The binder covered a largely helical surface of a sigma-70 family RNA polymerase sigma factor from Eubacteriales. Tyrosines and leucines formed the middle of this surface, with an aspartate-rich stretch on one side and a helix bearing arginines and lysine on the other.

The target sequence was: MMDREQFTSAVLAAEPTLYRVAKTMLRSEHDCADAAQQAILRAWEQLDSLRSTRYFKTWLVRILINECSTILRRQQRLASYDAAAAEAIPAPAADDYSDLYAAITALEEKLRLPVELYYLEGFKTREIAGMLGIPENTVKTRLRAAREHLRKDLKGACFA

The starting design, a 64-residue minibinder, was: MVAVEELAERLSRSDDESVAGSALLLRAYARRHGMKVISREEFREFIRSLKEKEEPFGNIERYL

Computed backbone of the complex, before any changes:
């Protein structure tokens, strides 16, 4: 059983992951912060249901994804579009892989989220399947589709 | 020296999702550095850059 101090430490360690995942799903920094805070509160309230502390990060990220999904469903019912947020997304800091990171940002969400979870956060395909409520083979298929989209985007060599 | 596209295609055919994803890292690295071919030494430097930057895709050291 995780006590208060252990919970606080585990949340602090996972917090960057929570924000990166929320940003793949939500457009607003305010909504990302809100989703992360709500996920942490819900995790504290439901901590007794966690079967093993070794699954804490995976379990917390699943709660976060559910919070983000709730926000997205509410936004879909109330508003038609948020094109301005999508157009204003800044490019990552320039480095050897900045073109790849830009291409990942441009993926549609159903491909971008599995890429974030597997390649950027390091979750296994089985864990991602549980987080997203889809078959593991669907996760793998989406990762393969994402890789093909990314390959095409990178195909334009930097000549001139 | 090995053609970058040939090496990337070999990586991408792996059943290991991490190895297949590393092909994209190689393509991005080569694109940034203007490489169409890569030497053994350059490939080692690429691998080292992945480890130092904690890059998002898998470890491909076995391809050295």

All structures and effects on binding described here were computed from models of the complex, and none was measured. The binder's second helix made most of the contacts, while its third helix and the following loop lay against target Y97, Y119 and L120. Each variant was compared with its parent, the best design up to that point.

The variant G21V/L24M made the modelled interaction much weaker. Both sites lay in the second helix, where G21 had grazed target Y119 and R147, and L24 had nestled among target L100, R147, L150, R151 and L154. The variant could not be placed reliably on the target. Valine may have crowded a spot that suited glycine, or flexible methionine may have fitted less well than leucine.

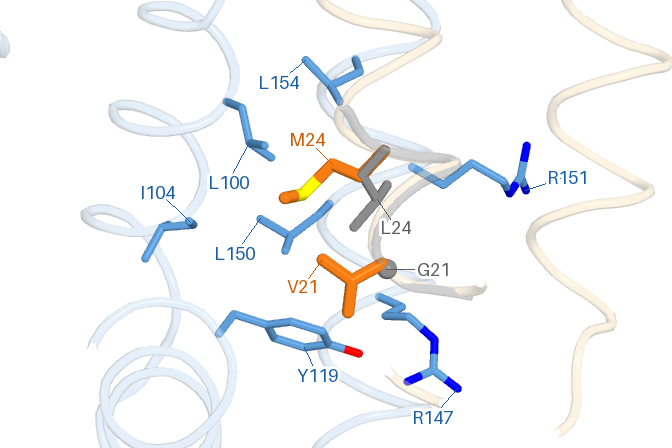
G21V and L24M are laid onto the parent's pose near target L100, Y119, R147 and L154, with old side chains in gray, new ones in orange and target residues in blue. In every panel, a dashed line is a polar contact in that particular model; the text follows the consensus of the predictions, so the two can differ.

R31L/F57I was predicted to be very harmful. In the second helix, R31 had formed a salt bridge with target D99 and hydrogen bonds to the backbone of target D153 and L154, none of which a leucine side chain can make. In the C-terminal loop, F57 had rested against target Y119. No dependable binding mode emerged, and either loss could have contributed.

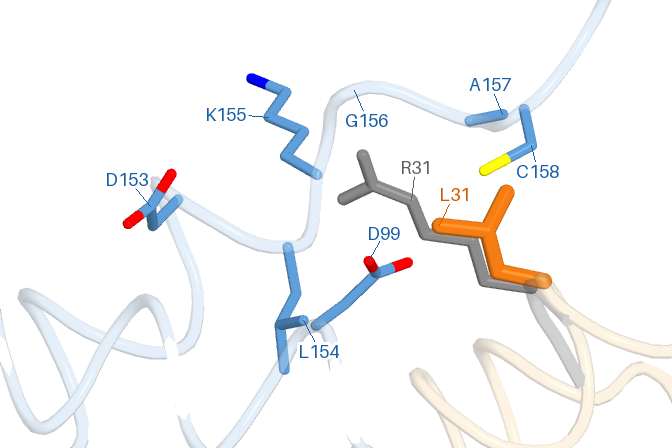
R31L is laid onto the parent's pose beside target D99, D153 and L154.

With L24F/Y29H, the modelled interaction became weaker. A rigid ring replaced L24 among the target's leucines, while a smaller, more polar ring replaced Y29, which had reached from the second helix to target D96 and Y97. The variant's placement was uncertain, so crowding at one site and poorer coverage at the other remained only possibilities.

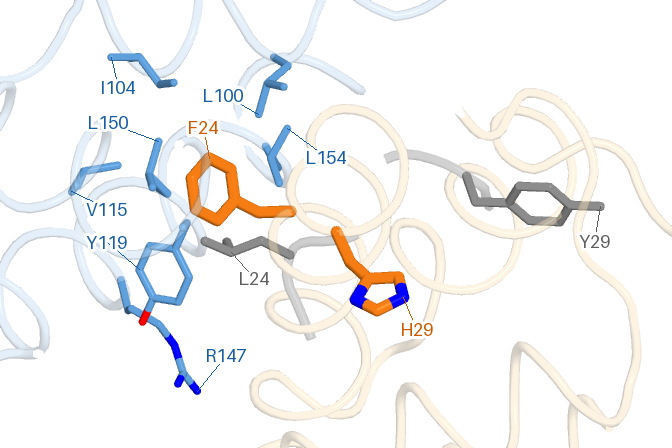
L24F and Y29H are shown with target residues including L100, Y119, R147 and L150.

Introducing E17S/Y29S weakened the modelled interaction greatly. Near the start of the second helix, E17 had formed salt bridges with target R144 and R147 and leaned on target Y118. Serine offered neither that charge nor the broad face with which Y29 had covered target D96 and Y97. Trimming both ends of the helix's contact surface may explain why no convincing complex was predicted.

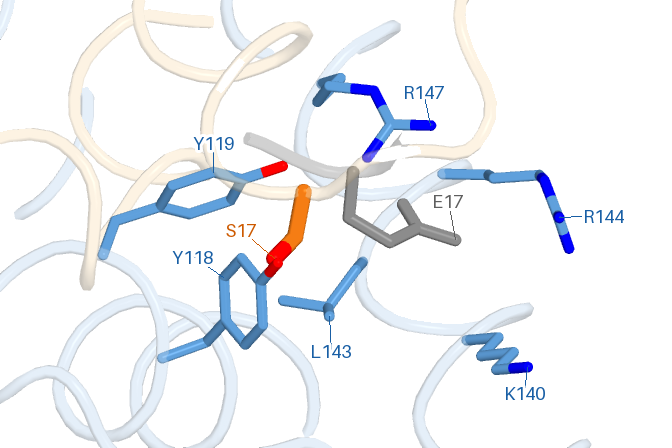
E17S is superimposed on the parent's pose near target Y118, R144 and R147.

The pair L25Q/K36L was predicted to do substantial harm. Midway along the second helix, L25 had contacted target Y97 and L100, whereas the loop residue K36 had only brushed target F159. Placing a polar amide against a hydrophobic patch seemed the likelier cause, although the edits were not separated and the variant had no reliable orientation.

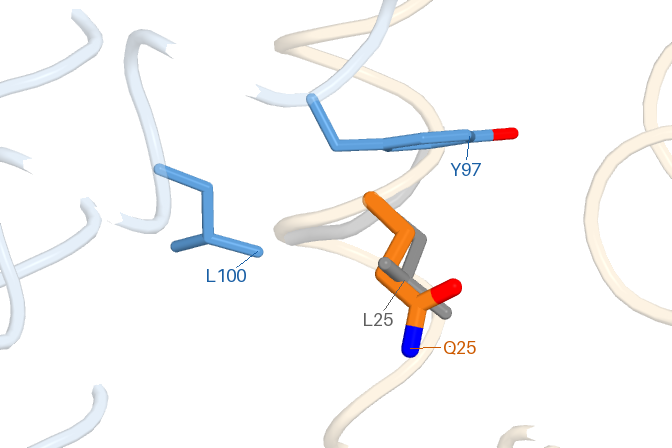
L25Q is laid onto the parent's pose next to target Y97 and L100.

R32K/F57R left the modelled interaction far weaker. Lysine preserved the charge of R32, which had lain against target D96 near the end of the second helix. Arginine at position 57 was the more drastic change, putting a charge where an aromatic ring had met target Y119. It may have disturbed that packing, but the complex was too uncertain to show this.

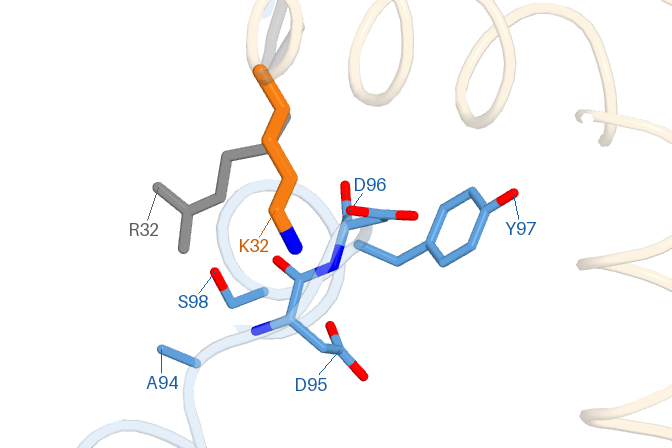
R32K is superimposed on the parent's pose beside target D95, D96 and S98.

L25F/R32K made the modelled interaction stronger, and this variant became the parent. F25 kept the leucine's contacts with target Y97 and L100 and extended to Y119 and L120, suggesting that the larger ring bridged the hydrophobic patch more fully. K32 stayed against target D96 and added a hydrogen bond to S98. Some contacts elsewhere were lost, including a hydrogen bond from binder S18 to target Y118. Neither edit could be credited alone, but R32K was evidently tolerable here, which cast further suspicion on F57R in the preceding variant.

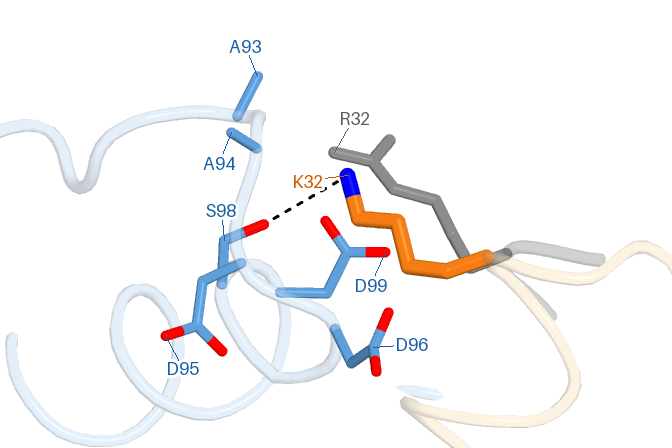
R32K is shown with target D95, D96, S98 and D99.

On this parent, L24H/K53E was predicted to be strongly harmful. Histidine brought polar atoms to the site where L24 had met target L150 and L154. In the third helix, K53 had formed a salt bridge with target D95 and lain along Y97, so glutamate probably replaced attraction with repulsion. The binder's position could no longer be assigned with confidence.

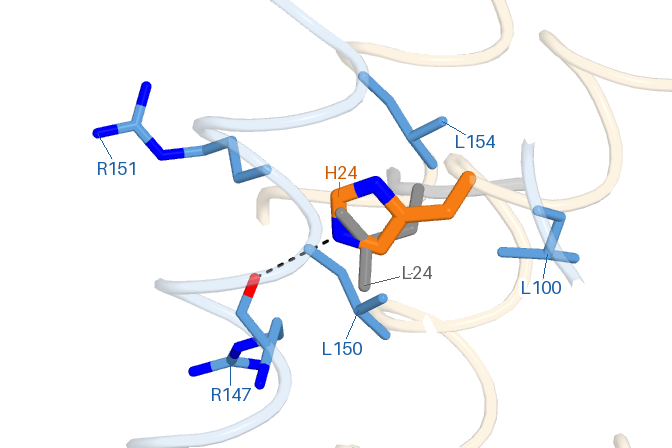
L24H is shown among target L100, R147, L150, R151 and L154.

The modelled interaction was also much weaker with D16V/K53L, which gave no trustworthy arrangement of the two chains. Leucine could not keep the salt bridge from K53 to target D95. D16, in the loop before the second helix, had made no consistent contact with the target, so contacts could not explain any cost of replacing it.

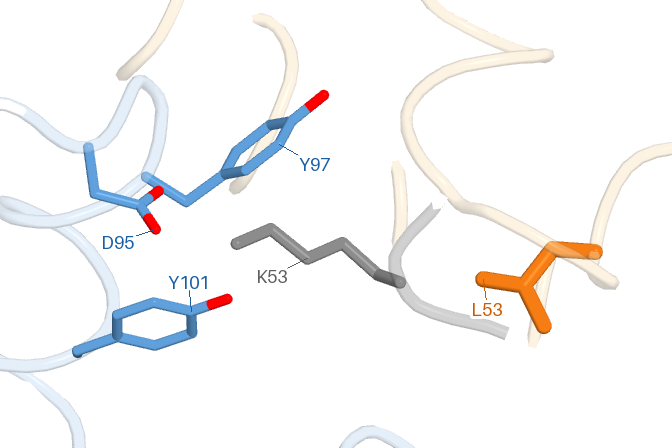
K53L is laid onto the parent's pose near target D95, Y97 and Y101.

E17L/R31Q was predicted to be harmful. L17 still touched target Y118, kept its backbone hydrogen bond to Y119 and reached L143, but the salt bridges to R144 and R147 were gone. Q31 made a hydrogen bond to target D99 in place of a salt bridge and lost the bond to the backbone of L154. Neutral side chains thus appeared to be incomplete substitutes for complementary charges.

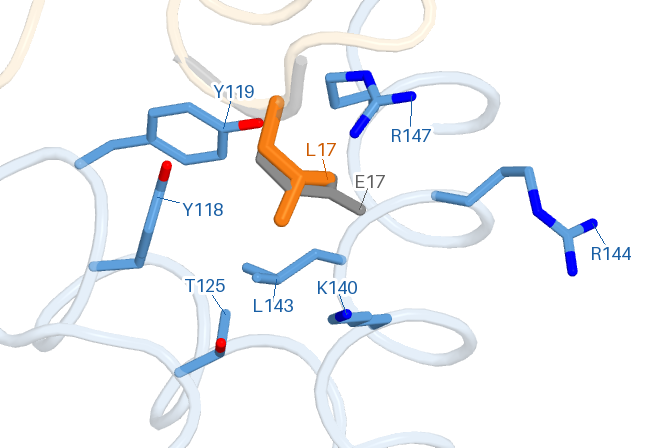
E17L is shown with target Y118, Y119, L143, R144 and R147.

S18R/R27Y was predicted to be helpful, and both second-helix edits were carried forward. S18 had offered only a backbone hydrogen bond to target Y118, whereas the long R18 lay against Y118 and G122 and bonded to the backbone of Y118, G122 and F123. R27 had sat close to the like charges of target R151 and K155, and its replacement, Y27, packed against target L154, K155 and F159. Better hydrogen bonding and relief of repulsion could both have contributed, despite the loss of loop contacts from binder P56 and F57.

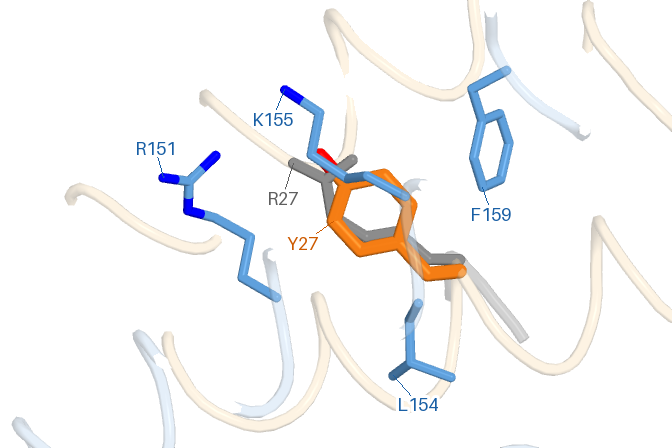
R27Y is shown beside target R151, L154, K155 and F159.

With A28L/E55R, the modelled interaction weakened sharply. In the second helix, L28 touched the same target residues as alanine had, Y97 and L100. In the loop, R55 kept the contact with target L120 and added hydrogen bonds to Y97 and the L120 backbone. These local contacts did not explain the result. Farther away, however, binder R18 lost its hold on target Y118 and its bond to G122, suggesting that added bulk had shifted the binder.

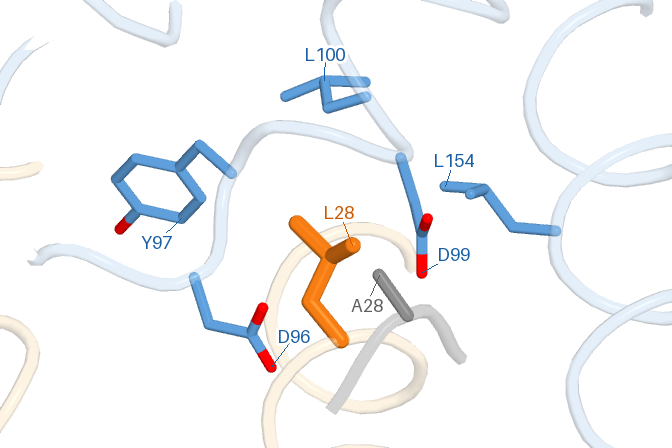
A28L is shown with target Y97, D99, L100 and L154.

E17T/F25Y produced a weaker modelled interaction. T17 retained contacts with target Y118 and Y119 but lost the salt bridges to R144 and R147. Y25 exchanged packing against target Y119 for a hydrogen bond to its backbone, while binder R18 lost its bonds to target Y118 and G122. As in the other variants at position 17, removing the negative charge was a plausible cause, though the added hydroxyl at position 25 may also have mattered.

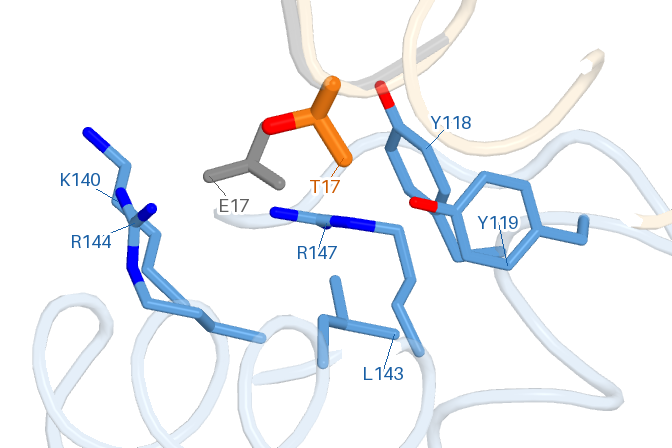
E17T is shown near target Y118, Y119, R144 and R147.

The prediction for R18G/F25L was that it would be harmful. G18 kept only a backbone hydrogen bond to target Y118, and glycine also tends to destabilize helices. Leucine at position 25 again reached target Y97 and L100 but not Y119 or L120. The result was consistent with a useful role for the larger side chains, without showing which mattered more.

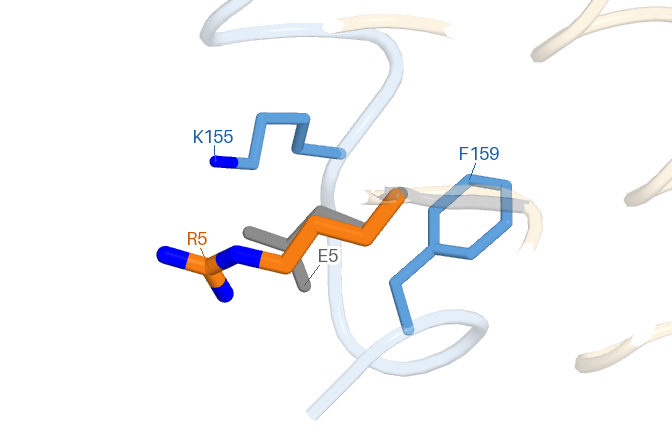
E5R is laid onto the parent's pose beside target K155 and F159.

That comparison was preceded by E5R/E55D, which made the modelled interaction far weaker than that of the same parent. In the first helix, E5 had formed a salt bridge with target K155, which arginine would be expected to repel. The shorter aspartate at position 55 may also have lost contact with target L120, but no reliable complex was available to confirm either effect.

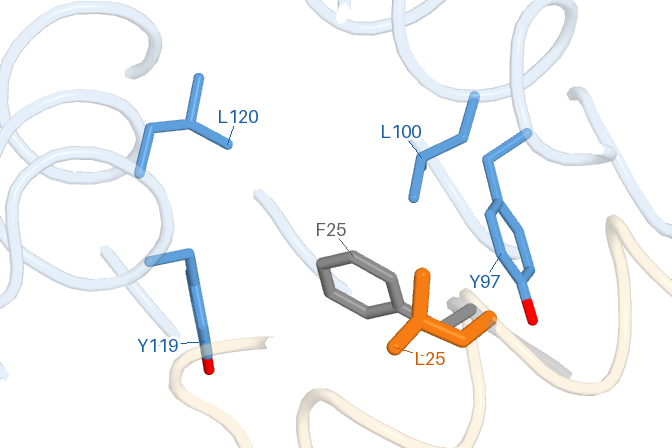
F25L is shown with target Y97, L100, Y119 and L120.

Y27M/E55F made the modelled interaction much stronger and supplied the next parent. E55 had touched only target L120, whereas F55 packed against Y97, Y101 and L120, a cluster probably better suited to an aromatic ring than to a carboxylate. M27 retained target L154 and K155 and exchanged F159 for R151. Binder S12 gained a hydrogen bond to target R151 and binder P56 met target Y119, although E17 lost its backbone bond to that tyrosine. Broader hydrophobic packing seemed the likeliest explanation, with each edit's share unresolved.

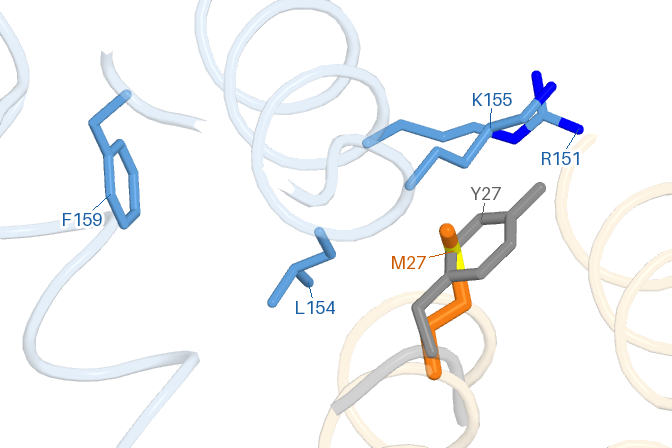
Y27M is shown beside target R151, L154, K155 and F159.

F46S/E54D was predicted to be severely harmful and left the binding mode uncertain. F46 had packed against target Y97 from the third helix, while the loop residue E54 had scarcely reached target L120. Serine probably left Y97 less enclosed and may also have loosened the binder's own fold.

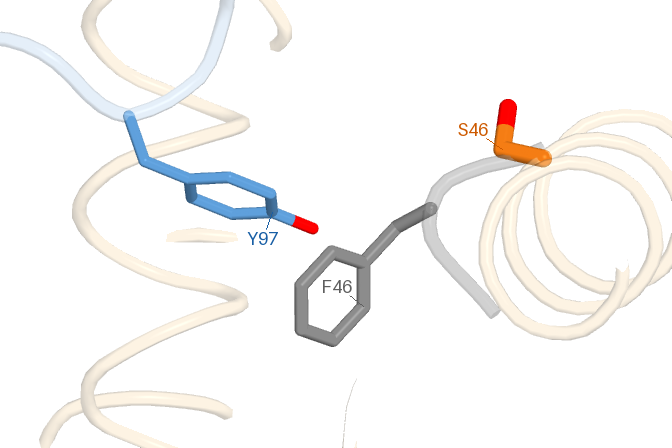
F46S is shown next to target Y97.

Under L24R/Y29I, the modelled interaction became far weaker. Arginine put a positive charge where L24 had lain among target R147, L150, R151 and L154, a setting likely to repel it. Isoleucine removed the flat ring that had covered target D96 and Y97. No credible placement was found, and either edit could have been responsible.

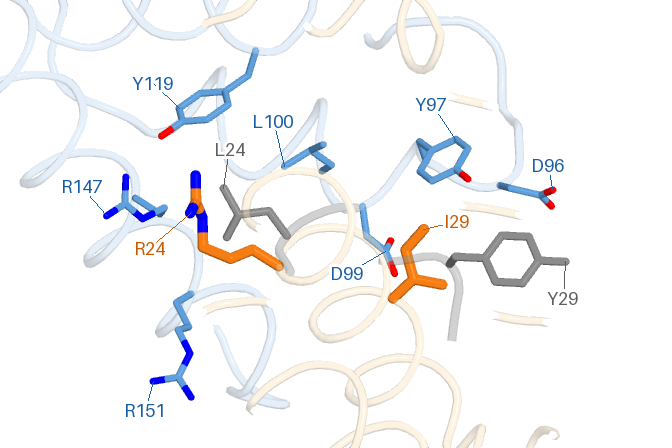
L24R and Y29I are laid onto the parent's pose near target D96, Y97, R147 and R151.

The best design overall was the Y27M/E55F variant, which differed from the start by S18R/L25F/R27M/R32K/E55F. Its interface was predicted with confidence, and its modelled interaction was much stronger than that of the starting design.

Its sequence was: MVAVEELAERLSRSDDERVAGSALFLMAYARKHGMKVISREEFREFIRSLKEKEFPFGNIERYL

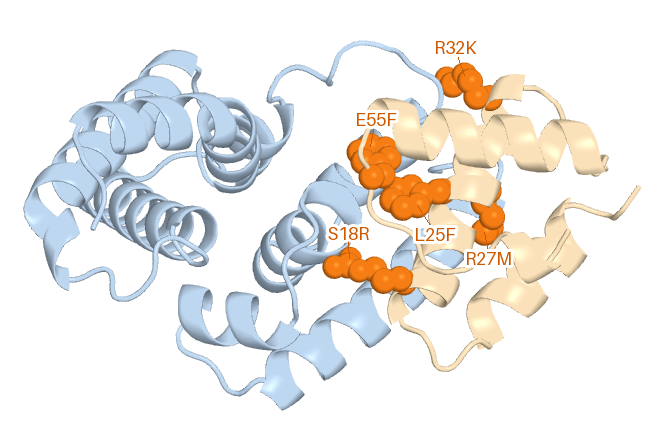
The whole final complex is shown with the target in pale blue, the binder in pale orange and the side chains that differ from the start as orange spheres.

Because edits came in pairs, preferences at single positions remained inferences. The predictions favored a hydrophobic centre, with binder F25, Y29, F46, L50 and F55 surrounding target Y97, and the rings at positions 25 and 55 extending to target L120. They also favored leucine at binder position 24, a small residue at 28, and an uncharged side chain such as methionine at 27, beside target R151 and K155.

Around this centre, the predictions favored complementary charges: binder E5 and E17 facing target K155 and R147, and binder R31 and K53 facing target D99 and D95. Long hydrogen-bond donors suited binder positions 18 and 32, reaching the target backbone around G122 and target S98, respectively. The changes they argued against were neutralizing or reversing the paired charges, adding bulk at binder positions 21 and 28, replacing L24, and putting small or polar side chains in place of the rings around target Y97.